The target is the bacterial ribosomal RNA large subunit methyltransferase H: MYRFSIVAVGRLPAPLRAAADHYRRRLSQLAAVREIEVREAAGPSPETAAERERVRTDESARVLRATPKGAFRVLVDPRGTLLASEALAAHLDRWGMAGRSDIAWLIGGSEGFSREMPEAVDFVWSLSPLTFPHSLARVIVYEQLYRALKILRGEPYHK

The starting binder is a 65-residue minibinder: MNADEKFEARLDEIMDEKFRKFYALWGQAESPSEKAEAEKTFQELLRELEEAYAQLLVNQEEEAQ

A model of the two together, with the target as the first chain:
């Protein structure tokens, strides 16, 4: 049985919270799922590159502190590998067979993660090379994990 | 279908159609115009999610009457 900890920065707006909750409920039928929401960095919106990197560093540290000890760490970040749903399922299967079924999925805030964050994790997964609203990432992660588990179980959902 | 079921069905439709289309377009996009098309598809996804949620609220209100 997989155990998924979704460690994410910030609150979701109501439409996206509703969408995320829909897929989280479905995913919870197939895995032990929890969401750990960490606060965004305090203060005004960053305007300079240095300010943005300070926000990234602060939020990266918050996410790592909230990540369950011993969990296999997947960073959701544009620097990672793009995966089709079948490839994601294959990764999950391979990790599970290697005894890595306790997995933390790390999702950043609007500024993303620090430059160094990829070195602190076990795998980096890109949802898109484009910058898009970070709040949509949580919906996508829940939906794709559900889809991947349906693929592994041979159950109808993936087309 | 009740309001929640309609929302869930619409959500599945949006995610399956628009996200898969976006991902396919972006994976092959090389030119600025191809990337612009992928971005357009992504913005349509966001708008449709917002519309689906707004419709959920309307349908829930109608059921409460």

The site combines two helical patches of the target, one spanning Ala14 to Arg26 and the other Leu136 to Arg147, with loops at Leu82 to Ala84 and Leu127 to Pro133. It is largely nonpolar, with charge from Arg25, Arg26, Glu143 and Arg147, and the binder lays two helices across it. All structures and effects on binding here are computed, reflecting a prediction model's judgment of the interface rather than any measurement. Substitutions are always in the binder, and the residues they touch belong to the target.

The first design changes glutamate 8 to histidine, methionine 15 to asparagine, phenylalanine 19 to valine and tryptophan 26 to proline. Originally, Glu8 pairs with Arg25, Met15 touches Tyr23, Val139 and Glu143, Phe19 meets Ile140 and Gln144, and Trp26 covers Pro129 and Leu130. The combination is predicted to be deleterious, so the start remains the current lead. No reliable binding mode emerges, perhaps because nonpolar surface is lost and proline disturbs the helix.

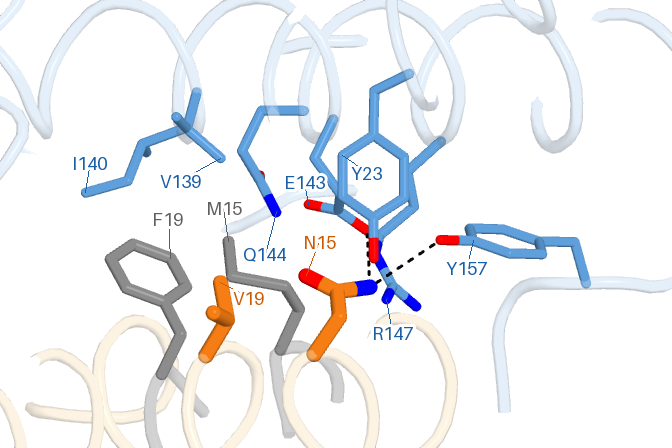
Methionine 15 to asparagine and phenylalanine 19 to valine near target Tyr23 and Ile140, with old side chains gray, new ones orange and target residues blue. The close-ups each come from a single predicted structure, whose polar contacts are dashed; the discussion ignores those that don't recur across predictions.

Changing phenylalanine 19 to methionine replaces the ring lying against Ile140 and Gln144. The modelled interface improves greatly, and this becomes the current lead. Met19 keeps the Ile140 contact, while binder Leu49 and Glu50 now reach Leu16 and Pro15. A flexible side chain may let the second helix settle closer.

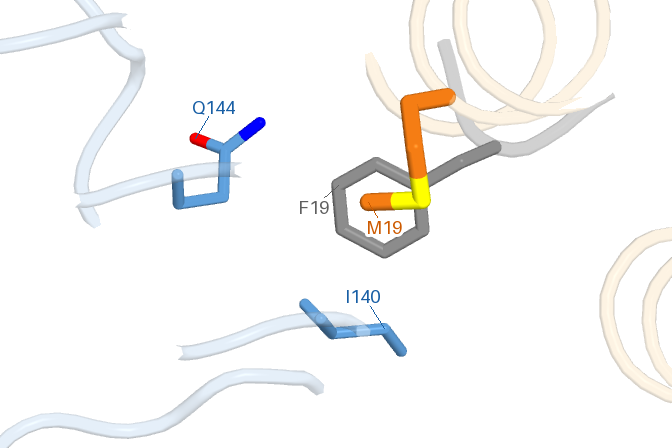
Phenylalanine 19 to methionine beside target Ile140 and Gln144.

Leucine 11 to proline alters a residue that rests on Ala19 and His22 and makes a backbone hydrogen bond with target Tyr23. This design underperforms badly in silico and cannot be placed with confidence. Proline, lacking an amide hydrogen, probably disrupts the first helix.

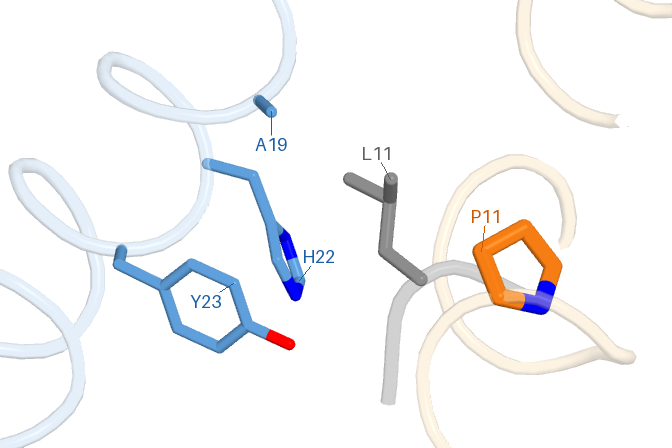
Leucine 11 to proline beside target Ala19, His22 and Tyr23.

The next design combines phenylalanine 22 to asparagine with leucine 45 to lysine. Phe22 grazes Leu127, and Leu45 lies against Leu136. The pair is predicted to be strongly deleterious. Its placement is uncertain, and either polar side chain could be a poor match for these nonpolar surroundings.

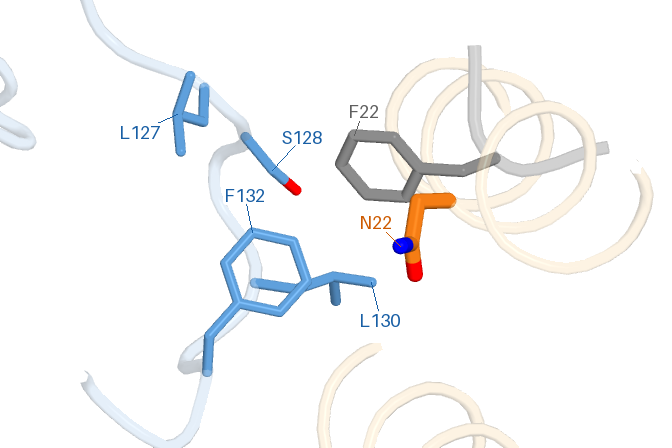
Phenylalanine 22 to asparagine near target Leu127 and Phe132.

Tyrosine 23 to arginine comes with phenylalanine 42 to valine. Binder Tyr23 only brushes Leu82, Leu83, Leu127 and Gln144, whereas Phe42 sits against Ser128, Phe132, Leu136 and Ile140. The predicted effect is neutral, and the current lead stays. Arg23 hydrogen-bonds to Gln144, Val42 meets Phe132 and Pro133, and binder Phe22 reaches Phe132, plausibly offsetting the lost ring contacts.

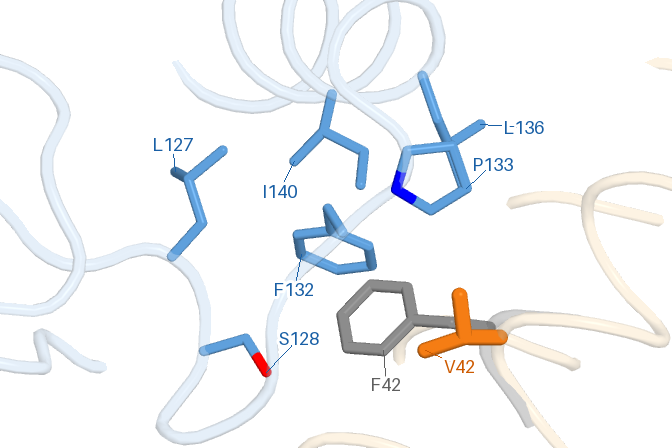
Phenylalanine 42 to valine near target Phe132, Pro133 and Leu136.

Leucine 11 to arginine returns to the position facing Ala19 and His22. The modelled interface deteriorates sharply, leaving no dependable arrangement. Arginine suits helices, so its length and charge are the likelier problem.

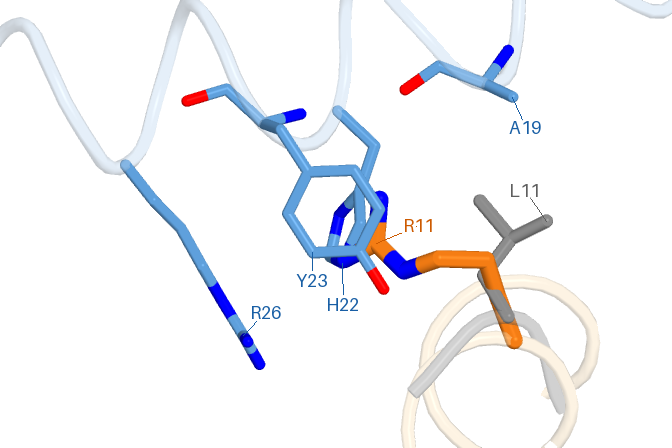
Leucine 11 to arginine near target Ala19, His22 and Arg26.

Another design changes tyrosine 23 to valine, phenylalanine 42 to tyrosine, leucine 49 to phenylalanine and tyrosine 53 to isoleucine. The first two positions lie by Leu82 and Phe132 respectively, Leu49 touches Leu16, and Tyr53 covers Ala14, Pro15 and Ala18. It falls far short of the current lead in silico. Tyr42 hydrogen-bonds to the backbone of Thr131 and Phe132, but the binder shifts, and its Met15 and Met19 lose Val139 and Ile140. The new bonds apparently cannot repay that displacement.

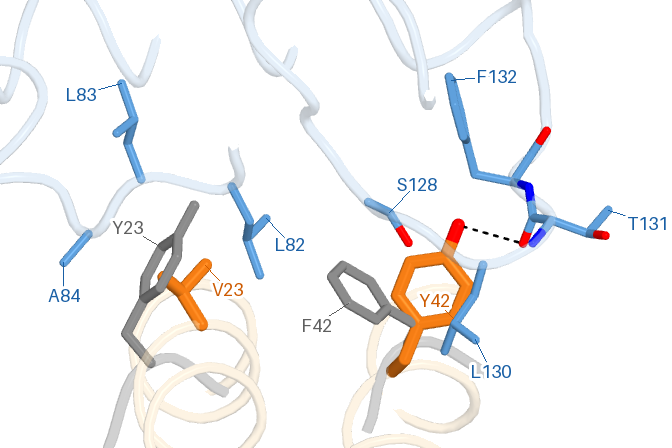
Phenylalanine 42 to tyrosine and tyrosine 23 to valine near target Phe132 and Leu82.

Phenylalanine 22 to tyrosine and tyrosine 23 to phenylalanine, both at light contacts with Leu127, accompany phenylalanine 42 to valine at Phe132 and tyrosine 53 to serine at Pro15. Together they are predicted to be highly deleterious. Tyr22 hydrogen-bonds to Ser128 and Ser53 to the Pro15 backbone, but serine no longer covers Ala14 or Ala18, and binder Asp16 loses its salt bridge with Arg147. Those losses may outweigh the gains.

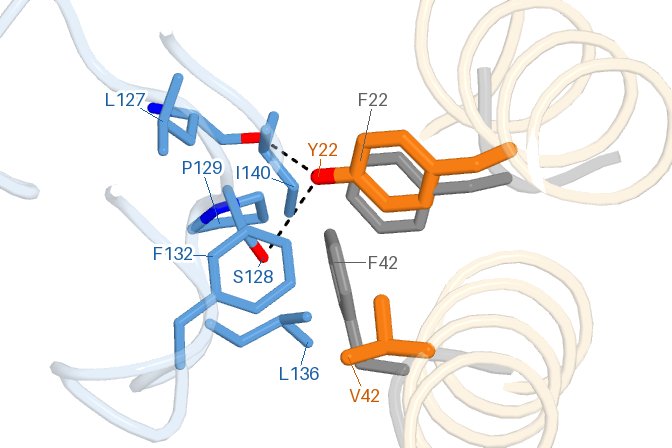
Phenylalanine 42 to valine and phenylalanine 22 to tyrosine near target Ser128 and Phe132.

Methionine 15 to isoleucine changes a side chain lodged among target Tyr23, Val139, Ile140 and Glu143. The substitution is predicted to be neutral and is not kept. Ile15 retains Tyr23 and Glu143, while binder Leu11 gains packing against the same tyrosine, possibly compensating.

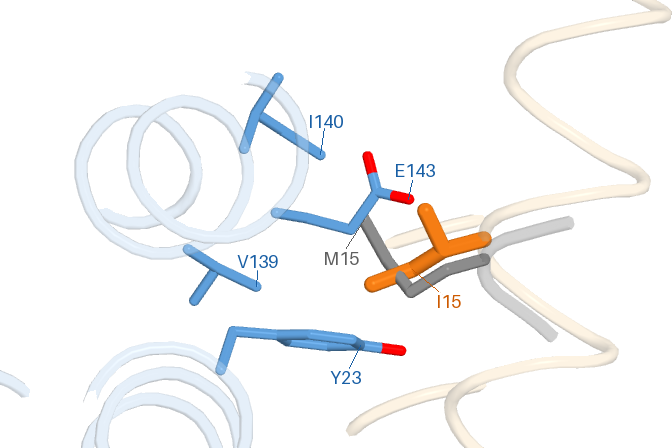
Methionine 15 to isoleucine among target Tyr23, Val139, Ile140 and Glu143.

Methionine 15 to phenylalanine puts a ring among those same neighbors. The modelled interface is about as good as before, and methionine stays. Phe15 preserves the methionine's contacts, though binder Met19 loses Ile140. The position seems to tolerate varied hydrophobic shapes.

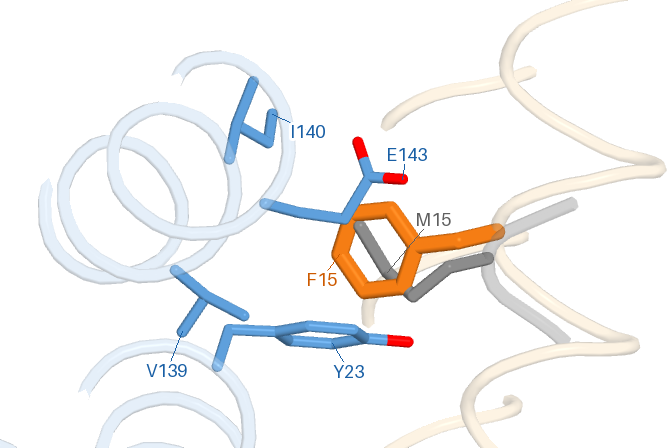
Methionine 15 to phenylalanine among target Tyr23, Val139, Ile140 and Glu143.

Next come leucine 11 to glutamine, methionine 15 to histidine, tryptophan 26 to serine and glutamate 39 to threonine. Leu11 and Met15 face the target helices, Trp26 touches Leu82 and Leu127 to Pro129, and Glu39 skims Leu130 and Thr131. The design underperforms severely in silico. It has no trustworthy docked structure, probably because several hydrophobic contacts turn polar at once.

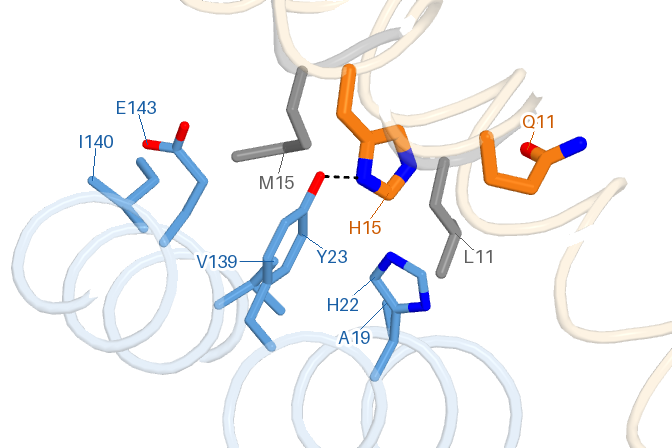
Methionine 15 to histidine and leucine 11 to glutamine near target His22, Tyr23 and Val139.

Aspartate 4 to glutamine, at a position without a stable contact, is paired with leucine 11 to valine, over Ala19 and His22. This is predicted to be beneficial, and both substitutions enter the current lead. Val11 nestles against Ala19, His22 and Tyr23, Gln4 brushes Arg25, and binder Glu39 gains a hydrogen bond to Thr131. Compact valine may fit better, though neither substitution is tested alone.

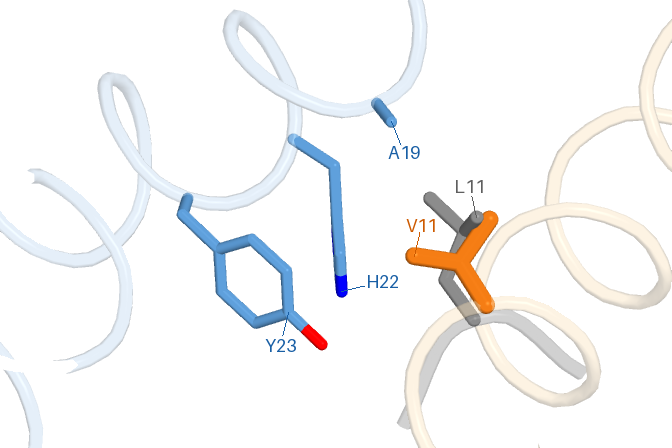
Leucine 11 to valine beside target Ala19, His22 and Tyr23.

A further design changes phenylalanine 22 to tyrosine, phenylalanine 42 to arginine, leucine 45 to serine and tyrosine 53 to isoleucine. Their contacts include Ser128, Phe132, Leu136 and Pro15, respectively. The modelled interface deteriorates greatly, and the binder's position is unresolved. Placing a charge beside target Phe132 is one plausible cause among several.

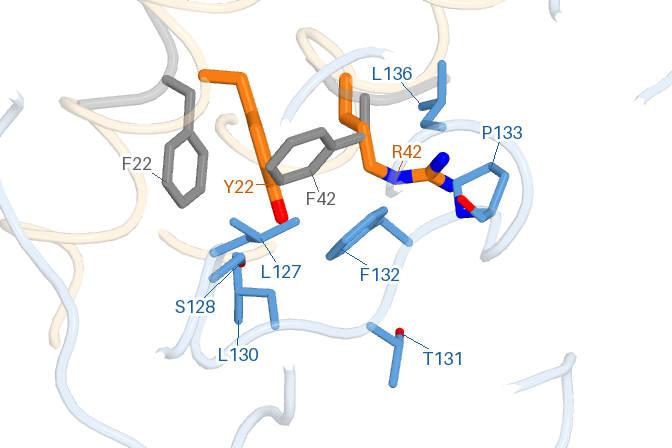
Phenylalanine 42 to arginine and phenylalanine 22 to tyrosine near target Ser128, Phe132 and Leu136.

Phenylalanine 7 to threonine joins glutamate 39 to glutamine, glutamate 50 to leucine and tyrosine 53 to lysine. Phe7 covers Ala18 and Ala19, Glu39 meets Leu130 and Thr131, and Glu50 and Tyr53 share Pro15. The set is predicted to be very deleterious. No convincing complex forms, perhaps because the target's alanine-rich patch loses both covering rings.

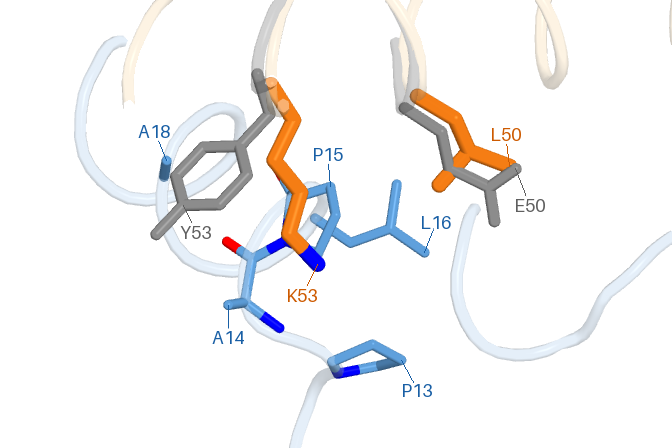
Tyrosine 53 to lysine and glutamate 50 to leucine near target Ala14, Pro15 and Ala18.

Tyrosine 23 to arginine and phenylalanine 42 to valine reappear, now with alanine 38 to phenylalanine and leucine 45 to threonine. Beforehand, binder Tyr23 touches Leu82, Phe42 lies against Phe132 and its neighbors, Ala38 scarcely reaches Leu130, and Leu45 meets Leu136. The design outperforms the current lead in silico and replaces it. Phe38 spreads over Leu130, Thr131 and Phe132, Val42 meets Phe132 and Pro133, Thr45 keeps Leu136, and Arg23 grazes Gln144. Since the repeated pair was neutral earlier, the added ring is a likely contributor, but its effect cannot be separated from that of Thr45.

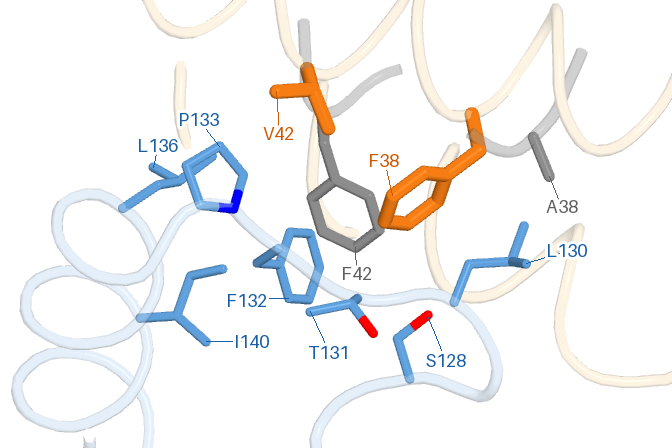
Phenylalanine 42 to valine and alanine 38 to phenylalanine along target Leu130 to Pro133.

The following design changes phenylalanine 22 to lysine, tryptophan 26 to glutamine, phenylalanine 38 to leucine and leucine 49 to glutamate. Both phenylalanines touch Phe132, Trp26 spans Leu82 to Ala84 and Pro129, and Leu49 lies loosely near Leu16. A large deterioration is predicted, with no credible placement. Stripping aromatic cover from the target loops while adding charge probably explains it.

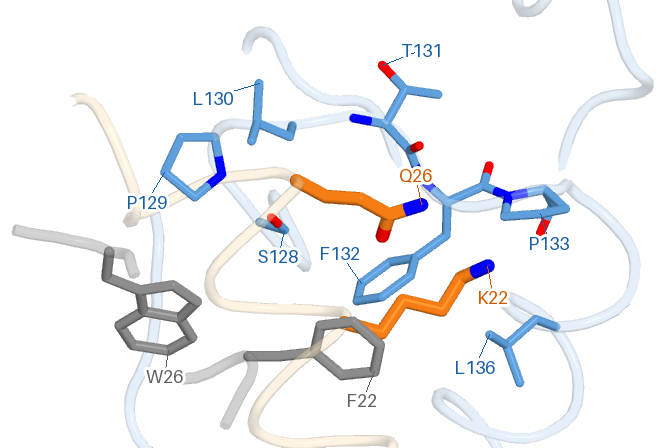
Tryptophan 26 to glutamine and phenylalanine 22 to lysine near target Pro129 and Phe132.

Phenylalanine 7 to isoleucine is combined with glutamate 8 to tyrosine, tryptophan 26 to glutamine and glutamate 30 to leucine. Phe7 rests on Ala18 and Ala19, Glu8 engages His22 and Arg25, Trp26 bridges the target loops, and Glu30 has no consistent partner. The design underperforms in silico. Ile7 loses steady contact, Tyr8 keeps His22 without the salt bridge, and Gln26 retains only Leu82 and Pro129. Leu30 reaches Leu130, seemingly too little to compensate.

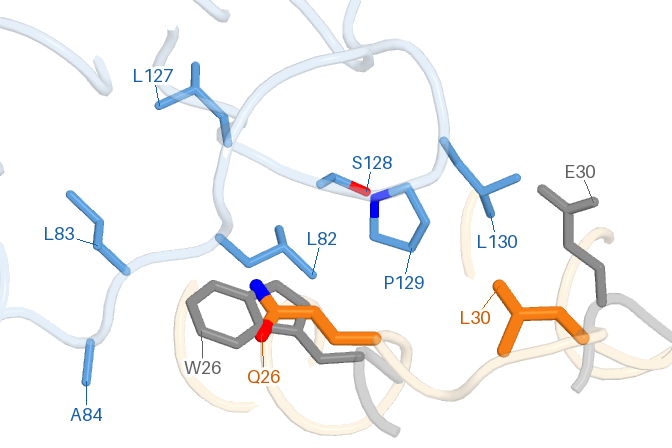
Tryptophan 26 to glutamine and glutamate 30 to leucine near target Leu82, Pro129 and Leu130.

Phenylalanine 22 to leucine, tryptophan 26 to leucine and phenylalanine 38 to threonine replace the rings on the target loops, alongside glutamate 30 to histidine at an unengaged position. The modelled interface becomes much worse. Leu22 moves to Leu136, Leu26 lies among Ser128, Leu130, Phe132 and Ile140, and His30 meets Leu130, which Thr38 only skims. The binder shifts and its Phe7 leaves Ala18 and Ala19, suggesting that the rings help hold the whole interface in register.

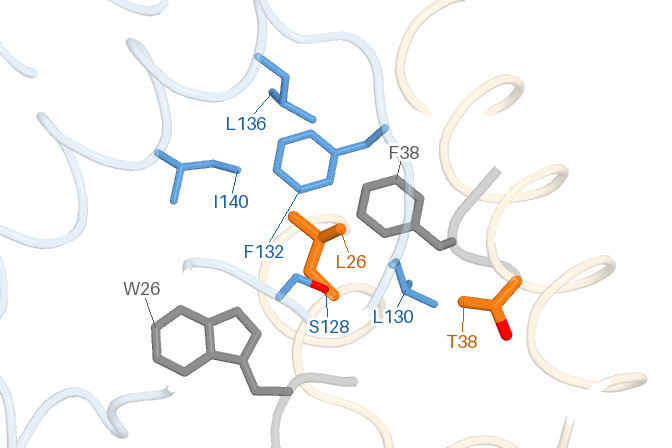
Tryptophan 26 to leucine and phenylalanine 38 to threonine near target Ser128, Leu130 and Phe132.

The best design overall, predicted to be far better than the start, carries Gln4, Val11, Met19, Arg23, Phe38, Val42 and Thr45: MNAQEKFEARVDEIMDEKMRKFRALWGQAESPSEKAEFEKTVQETLRELEEAYAQLLVNQEEEAQ

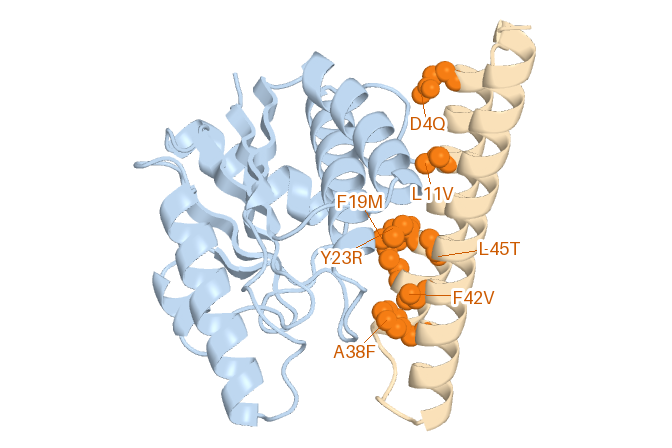
The final complex, with the target pale blue, the binder pale orange and side chains that differ from the start as orange spheres.

Against the target helices, the predictions favor a modest aliphatic side chain at binder position 11, a hydrophobic one of flexible choice at 15, and methionine over phenylalanine at 19, the clearest single gain. The best designs also keep binder Phe7 and Tyr53 over the alanine-rich patch, and Glu8, Asp12 and Asp16 opposite target Arg25, Arg26 and Arg147. Against the loops, the predictions favor aromatic rings at binder positions 22, 26 and 38, with valine sufficient at 42, although this evidence comes from combined substitutions. They disfavor proline or arginine at 11, sets of substitutions that make the hydrophobic face polar or charged, and new hydrogen bonds gained at the expense of existing packing.